The target is the antirestriction protein ArdR from Pseudomonas.

Target sequence: MGWRSRVSNLDRLLPPGPIRTGNSGMTNLCAALRATANKWRKINQDHRGGIVLIWQGAVYGWKDALRDASHERPGVFAVDETGHIFIASGGDEYNGAKGWVAADLDKQ

Starting minibinder sequence: QSAIFRRLVRLYRILVRLARRVGGVRADQARYFARQLEKRIRRRLANAGRPPPPEQEEDERELLEDVARFIAAVLAAQ

Predicted structure:
């Protein structure tokens, strides 16, 4: 079935293991997340400000502010209108994440 | 039978049906939100339907807003 192949292709945005902490991998991830969010915002211009919510490379939602990390799974990315990136950190899938943590070292 | 409780149940039912109609990330997210709503529904039922503390009610309203936006986005993409 084709959907499993597309899910596998989404994993290409997230390199495995510790390599993801390298400068080149982090820069590529941040660029991809910003591009994904910008594309979504161009189509959804009634959702100004806030954060675009991304899971496994795909936008699934938007929030009006950086809030309620516990509503999101650990590992979800949030991209605000200025390109700052956050990750839903801590917790588990049952309880949701514990908080939002900055994930874009190139804009800290 | 508060208005918020009825909305929790209504959106839960919509999410369960939606997860069967869509695939991939959208289906995964619909199932996740359904579990989150179910948790709040069970909590209210365990409380015999008494109104929760304001912090809990605020959480429920914000979750319903997040879920409603998700559902609307998925349906618009159909």
């Amino acid at each position: 079935m084709g959907w499993r192949s597309r899910v596998s292709n989404l994993d290409r945005l997230l390199p495995p293991g510790p390599i993801r902490t390298g400068n080149s991998g982090m820069t590529n991830l941040c660029a991809a997340l910003r591009a994904t969010a910008n594309k979504w915002r161009k189509i959804n211009q009634d959702h100004r400000g806030g954060i675009v919510l991304i899971w496994q490379g795909a936008v699934y939602g938007w929030k009006d502010a950086l809030r309620d990390a516990s509503h999101e799974r650990p590992g979800v990315f949030a991209v605000d209108e200025t390109g700052h990136i956050f990750i839903a950190s801590g917790g588990d899938e049952y309880n949701g994440a514990k908080g939002w943590v900055a994930a874009d070292l190139d804009k800290q | 039978q508060s208005a918020i409780f009825r909305r929790l149940v209504r959106l839960y039912r919509i999410l369960v049906r939606l997860a069967r109609r869509v695939g991939g990330v959208r289906a995964d997210q619909a199932r996740y939100f359904a579990r989150q709503l179910e948790k709040r529904i069970r909590r209210r039922l365990a409380n015999a339907g008494r109104p929760p503390p304001p912090e809990q009610e605020e959480d429920e309203r914000e979750l319903l807003e997040d879920v409603a936006r998700f559902i609307a986005a998925v349906l618009a993409a159909q």

All structures and binding changes here are computed rather than measured, reflecting how a prediction model judges each variant's interface.

Binder Glu65, on helix 3, forms a salt bridge with target Arg67 but lies near the like charge of target Asp64. Does the Glu65Trp variant bind less or more avidly than the starting design?

Prediction: About equally avidly, so the start remains the working design. Trp65 rests against both target residues, while nearby contacts shift a little. The new packing and relief of repulsion may offset the lost salt bridge.

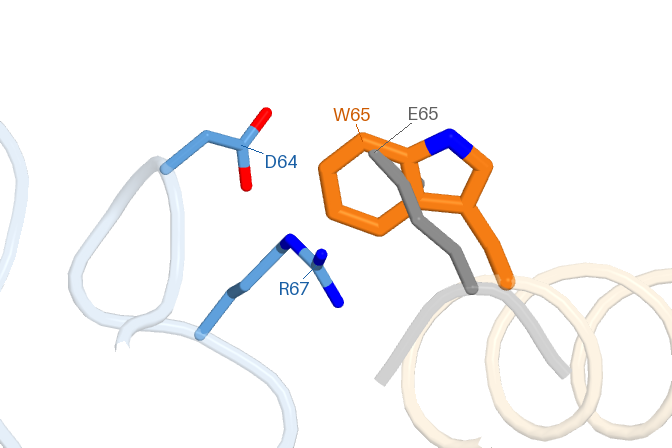
Glu65Trp beside target Asp64 and Arg67, with the old side chain gray, the new one orange and target residues blue. Dashes in these pictures mark polar contacts in a single prediction; only those that persist from model to model count as bonds in the text.

Binder Asp59, on helix 3, hydrogen-bonds to target His71. Which binds more strongly, Asp59Ser or the working design?

Prediction: The working design. The variant cannot be placed reliably on the target, so its contacts are unknown. Serine may be too short to keep the hydrogen bond.

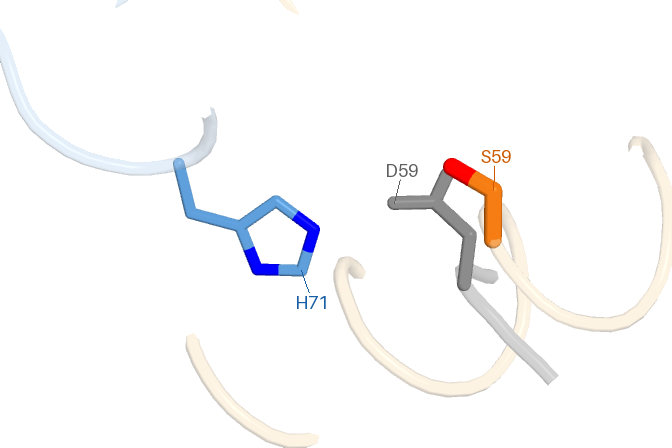
Asp59Ser with target His71.

On helix 2, binder Val25 sits against target Trp55 and Ala58, and binder Arg35 pairs with target Glu93. Is binding preserved, improved or reduced following Val25Ile/Arg35Lys?

Prediction: Preserved, and neither substitution is kept. Ile25 covers the same residues as valine, while Lys35 finds no lasting partner. The salt bridge may be dispensable, though the two changes could also cancel out.

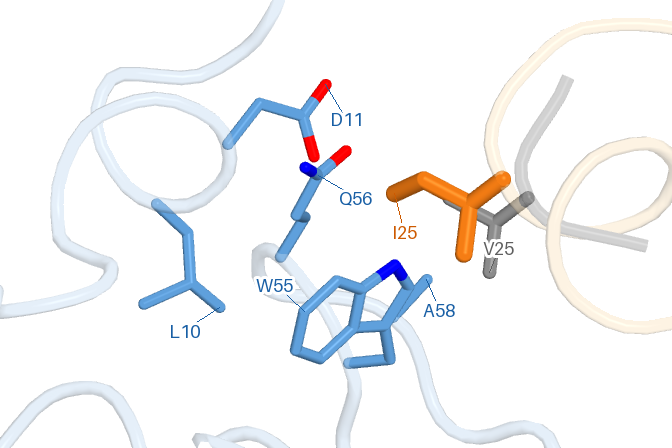
Val25Ile with target Leu10, Asp11, Trp55, Gln56 and Ala58.

Glu65Gly removes the binder side chain that lies by target Asp64 and Arg67. Where does this variant land relative to the working design?

Prediction: On par, and Glu65 stays. Glycine makes no stable contact with the target. Since both the largest and the smallest residue are tolerated, this position seems to contribute little overall.

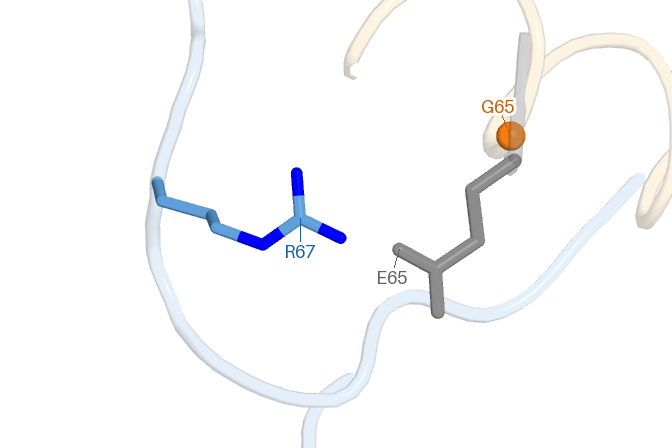
Glu65Gly with target Arg67.

Binder Leu63, on helix 3, leans on target His71. In terms of binding, is Leu63His an improvement or a regression?

Prediction: Neither, so the working design stands. His63 also lies against target His71, apparently supplying enough bulk to replace leucine. Elsewhere, binder Tyr32 gains a hydrogen bond to the backbone of target Glu93, and binder Glu65 loses both its attractive and its repulsive contact.

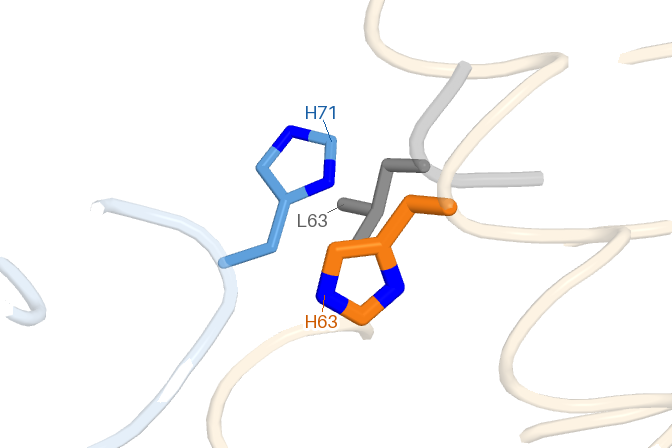
Leu63His with target His71.

Binder Lys39, on helix 2, lies along target Tyr94 and hydrogen-bonds to its backbone. Were the binder to carry Lys39Tyr, how would it fare?

Prediction: Likely worse than the working design. No dependable bound structure emerges. A rigid ring probably cannot mimic a flexible chain that both packs and delivers an amino group to the backbone.

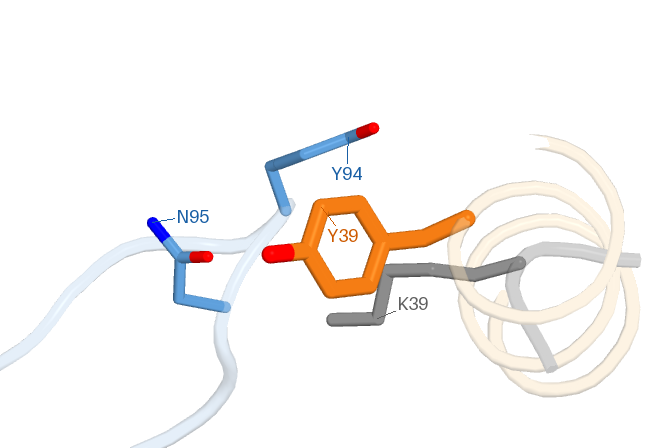
Lys39Tyr with target Tyr94 and Asn95.

Binder Asp66, on helix 3, forms salt bridges with target Lys63 and Arg67 and a hydrogen bond with target His71, though the target's acidic Asp68 and Glu72 are close. Does Asp66Ile bind less or more avidly than the working design?

Prediction: Less avidly, so Asp66 stays. The variant's placement is uncertain, but isoleucine can make none of those polar bonds, which presumably outweigh the nearby repulsion.

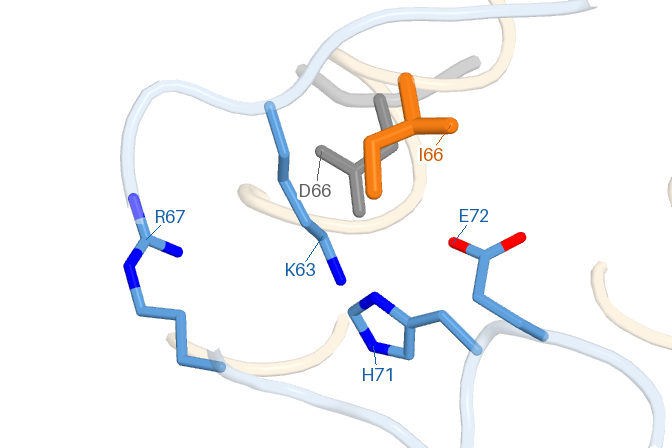
Asp66Ile with target Lys63, Arg67, His71 and Glu72.

Lys39Met puts a flexible, uncharged chain where the binder's lysine touches target Tyr94 and bonds to its backbone. Which binds more strongly, the variant or the working design?

Prediction: The working design, which keeps Lys39. The model settles on no trustworthy arrangement for the variant. With tyrosine and methionine both falling short, the charged amino group seems to matter beyond packing alone.

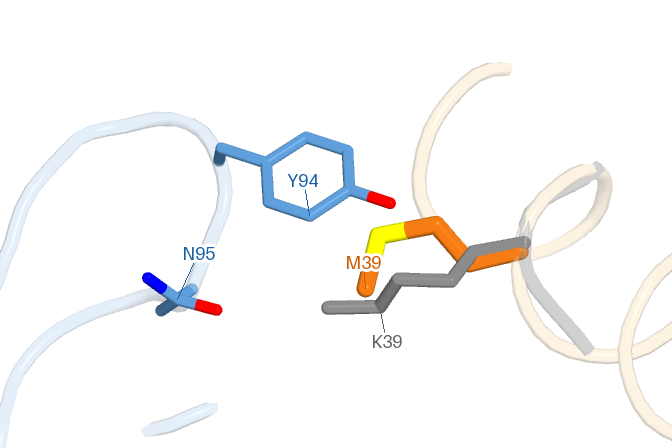
Lys39Met overlaid on the working design's pose, with target Tyr94 and Asn95.

Binder Phe33, on helix 2, only grazes target His71. Is binding preserved, improved or reduced following Phe33Tyr?

Prediction: Greatly improved, and this variant becomes the working design. Tyr33 packs against target Tyr60 and Glu72 and hydrogen-bonds to the latter, although binder Asp66 loses its packing with target Lys63. The added hydroxyl probably anchors a ring that previously had little to hold.

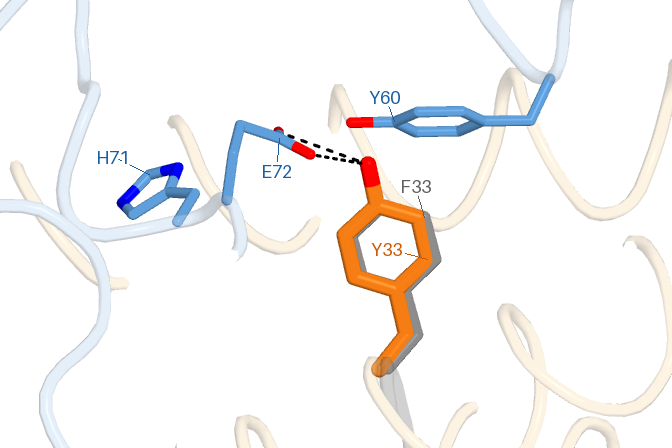
Phe33Tyr with target Tyr60, His71 and Glu72.

Binder Gln29, on helix 2, touches target Tyr60 and hydrogen-bonds to target Arg73. Binder Arg69, on helix 3, rests on target Trp62 near the like charge of target Arg67. Where does Gln29Ile/Arg69Thr land relative to the working design?

Prediction: Above it, and both substitutions are carried forward. Ile29 nestles against target Trp55 and Tyr60, while Thr69 just brushes target His47 and Trp62. Binder Asp28 loses a hydrogen bond to target Trp55 and a salt bridge to target Arg73. Better nonpolar packing, less repulsion or both could explain the gain, since neither substitution is tested alone.

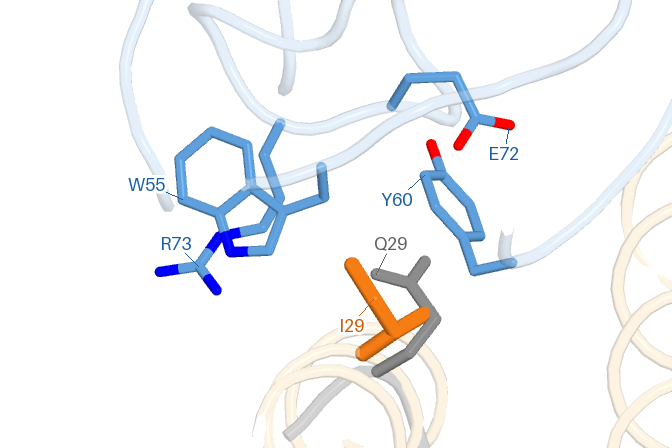
Gln29Ile with target Trp55, Tyr60, Glu72 and Arg73.

Binder Asp28, on helix 2, now makes only glancing contact with target Trp55, Gln56 and Arg73. Is Asp28Leu an improvement or a regression over the working design?

Prediction: A large regression, and it is discarded. The variant has no reliable bound structure, and aspartate's light contacts do not explain so steep a drop. A negative charge near target Arg73 may help even without a steady salt bridge.

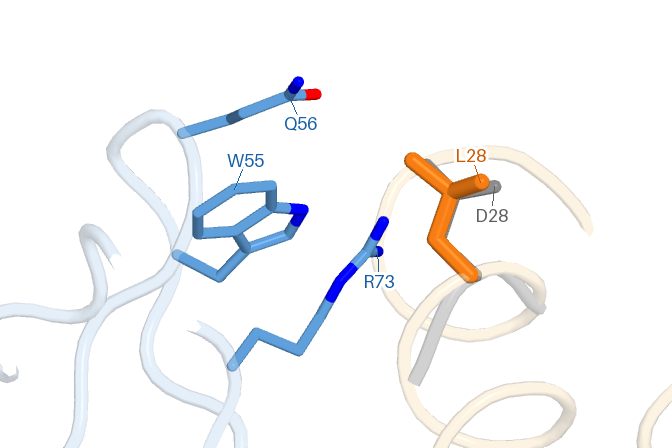
Asp28Leu overlaid on the working design's pose, with target Trp55, Gln56 and Arg73.

Binder Arg40, on helix 2, scarcely reaches target His71, while binder Phe70, on helix 3, lies against target Tyr60. Were the binder to carry Arg40Val/Phe70Val, how would it fare?

Prediction: Likely far worse, so neither substitution is kept. The docking is too uncertain to read. Val70 may fall short of target Tyr60, and valine is also a poor helix former, but the effects of the two changes cannot be separated.

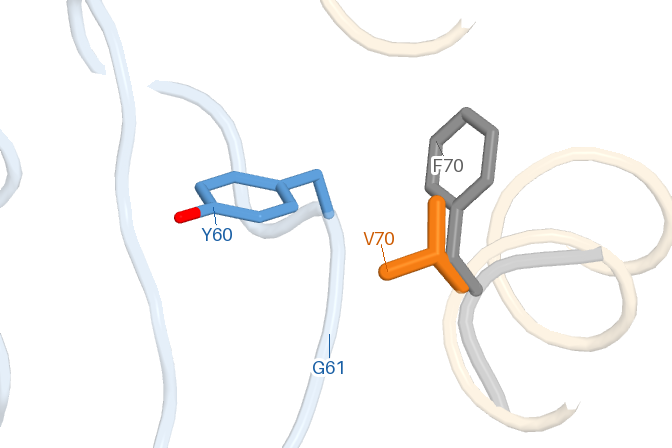
Phe70Val overlaid on the working design's pose, with target Tyr60 and Gly61.

Binder Asp28 skims target Trp55, Gln56 and Arg73, and its neighbour Ile29 fits against target Trp55 and Tyr60. Does Asp28Ile/Ile29Phe bind less or more avidly than the working design?

Prediction: Far less avidly, and the pair is dropped. No convincing complex is found. Phenylalanine might crowd the target's rings, but Asp28Leu suggests that making position 28 nonpolar could be enough to cause the loss.

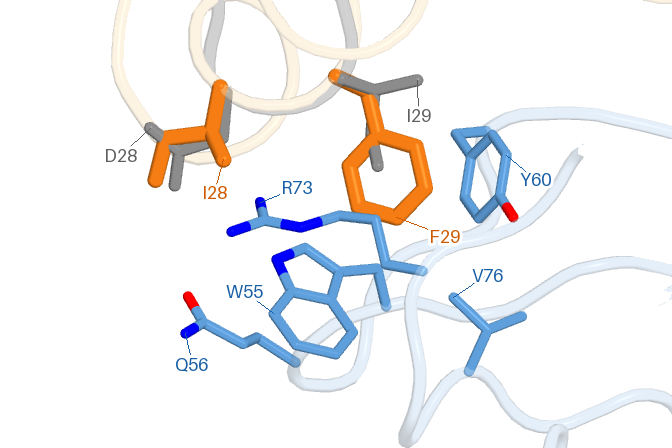
Asp28Ile/Ile29Phe overlaid on the working design's pose, with target Trp55, Gln56, Tyr60, Arg73 and Val76.

Binder Glu62, on helix 3, presses against target Asp68, which is also negatively charged. Which binds more strongly, Glu62Ala or the working design?

Prediction: The variant appears stronger and becomes the working design. Ala62 has only faint contact with target Arg67, Asp68 and His71. The benefit probably comes from removing repulsion with a residue that also suits a helix.

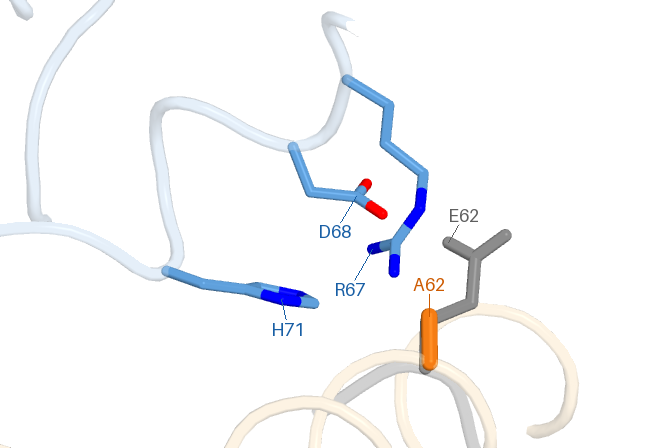
Glu62Ala with target Arg67, Asp68 and His71.

Binder Leu63 still rests against target His71. Is binding preserved, improved or reduced following Leu63Gly?

Prediction: Reduced, so Leu63 stays. Glycine hardly meets target His71, although binder Tyr32 gains a hydrogen bond to the backbone of target Glu93. Since histidine is tolerated in the starting design, the likely need is for some bulk here; glycine may also loosen the helix.

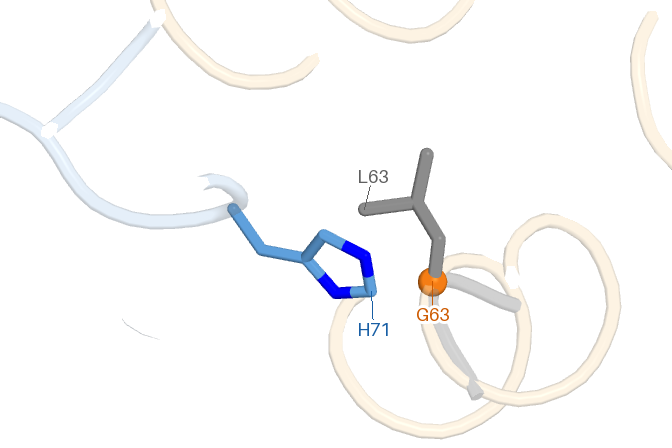
Leu63Gly with target His71.

Binder Ala73, on helix 3, has no consistent contact with the target. Where does Ala73Ile land relative to the working design?

Prediction: Above it, and the substitution is adopted. Ile73 reaches target Trp40, Tyr60 and Gly61. The larger nonpolar side chain seems to cover an aromatic patch beyond alanine's reach.

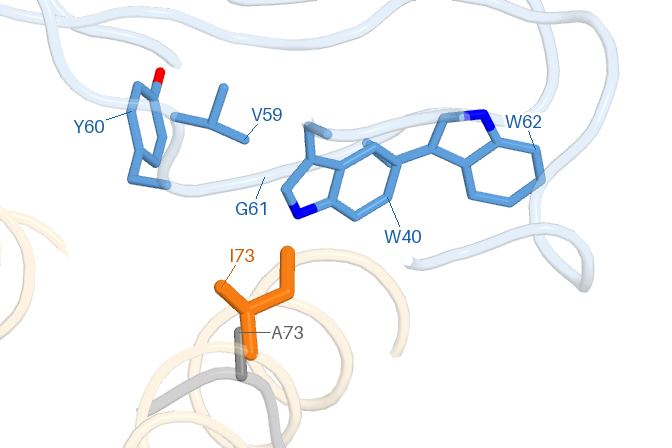
Ala73Ile with target Trp40, Val59, Tyr60, Gly61 and Trp62.

Binder Tyr32, on helix 2, lies across target His71, Glu72 and Arg73 and hydrogen-bonds to the backbone of that glutamate. Binder Glu65 sits near the like charge of target Asp64. Is Tyr32Gln/Glu65Gln an improvement or a regression?

Prediction: A large regression, leaving the working design unchanged. The variant's contacts cannot be assigned with confidence. Loss of the broad tyrosine ring is the likelier cause, given the earlier tolerance at position 65, but no variant isolates it.

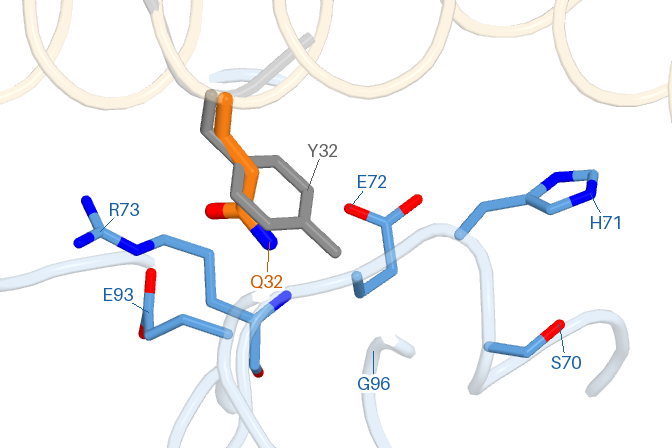
Tyr32Gln overlaid on the working design's pose, with target Ser70, His71, Glu72, Arg73, Glu93 and Gly96.

Binder Asp28 remains at the fringe of target Trp55, Gln56 and Arg73. Were the binder to carry Asp28Glu, how would it fare?

Prediction: Likely on par with the working design, which keeps Asp28. The longer glutamate hydrogen-bonds to target Trp55 and forms a salt bridge with target Arg73, and binder Arg35 no longer sits near that arginine. These changes bring no clear gain, suggesting that having an acid here matters more than its exact reach.

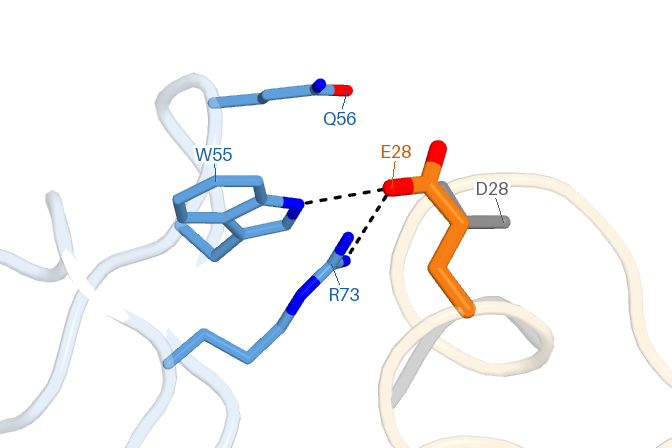
Asp28Glu with target Trp55, Gln56 and Arg73.

Binder Phe70 sets its ring against target Tyr60. Does Phe70Met bind less or more avidly than the working design?

Prediction: About equally avidly, and Phe70 is retained. Met70 keeps the contact with target Tyr60. Binder Ile73 now also touches target Val59, while binder Tyr32 loses its packing with target His71. A sizeable nonpolar side chain appears sufficient, aromatic or not.

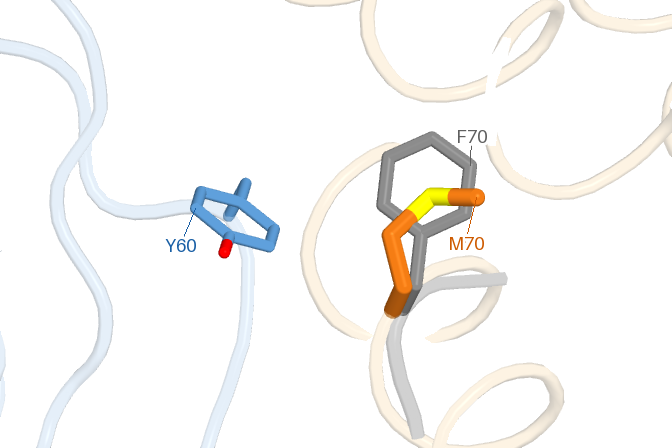
Phe70Met with target Tyr60.

The best design overall carries Gln29Ile/Phe33Tyr/Glu62Ala/Arg69Thr/Ala73Ile. It is predicted to bind far better than the start, with a confidently modelled interface.

Final sequence: QSAIFRRLVRLYRILVRLARRVGGVRADIARYYARQLEKRIRRRLANAGRPPPPEQEEDERALLEDVATFIAIVLAAQ

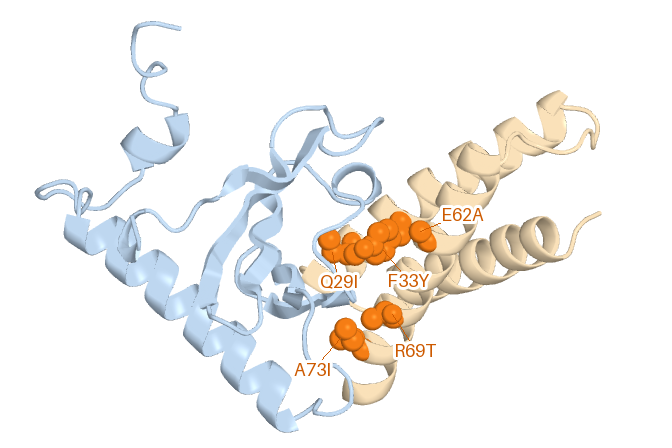
The whole final complex, with the target pale blue, the binder pale orange and side chains that differ from the start as orange spheres.

The predictions favor a binder whose helices 2 and 3 cover the target's aromatic surface at Trp40, Trp55 and Tyr60 with nonpolar side chains. On the binder, that means isoleucine at 73, phenylalanine or methionine at 70, and valine or probably isoleucine at 25. Isoleucine at 29 is favored together with threonine at 69.

Along the target's loop and short helix from Lys63 to Arg73, they favor more specific chemistry. Binder Tyr33, which bonds to target Glu72, gives the largest predicted gain, and binder Tyr32 probably supplies important packing. Target His71 is best met by binder Asp59, Asp66 and a substantial side chain at 63, with Asp66 also pairing with target Lys63 and Arg67. The binder should also keep an acid at 28, near target Arg73, and lysine at 39 for the backbone of target Tyr94.

The predictions disfavor glutamate at binder position 62 beside target Asp68, nonpolar replacements at 28, 39 or 66, serine at 59 and glycine at 63. Binder position 65 tolerates very different side chains and appears to ask for nothing in particular.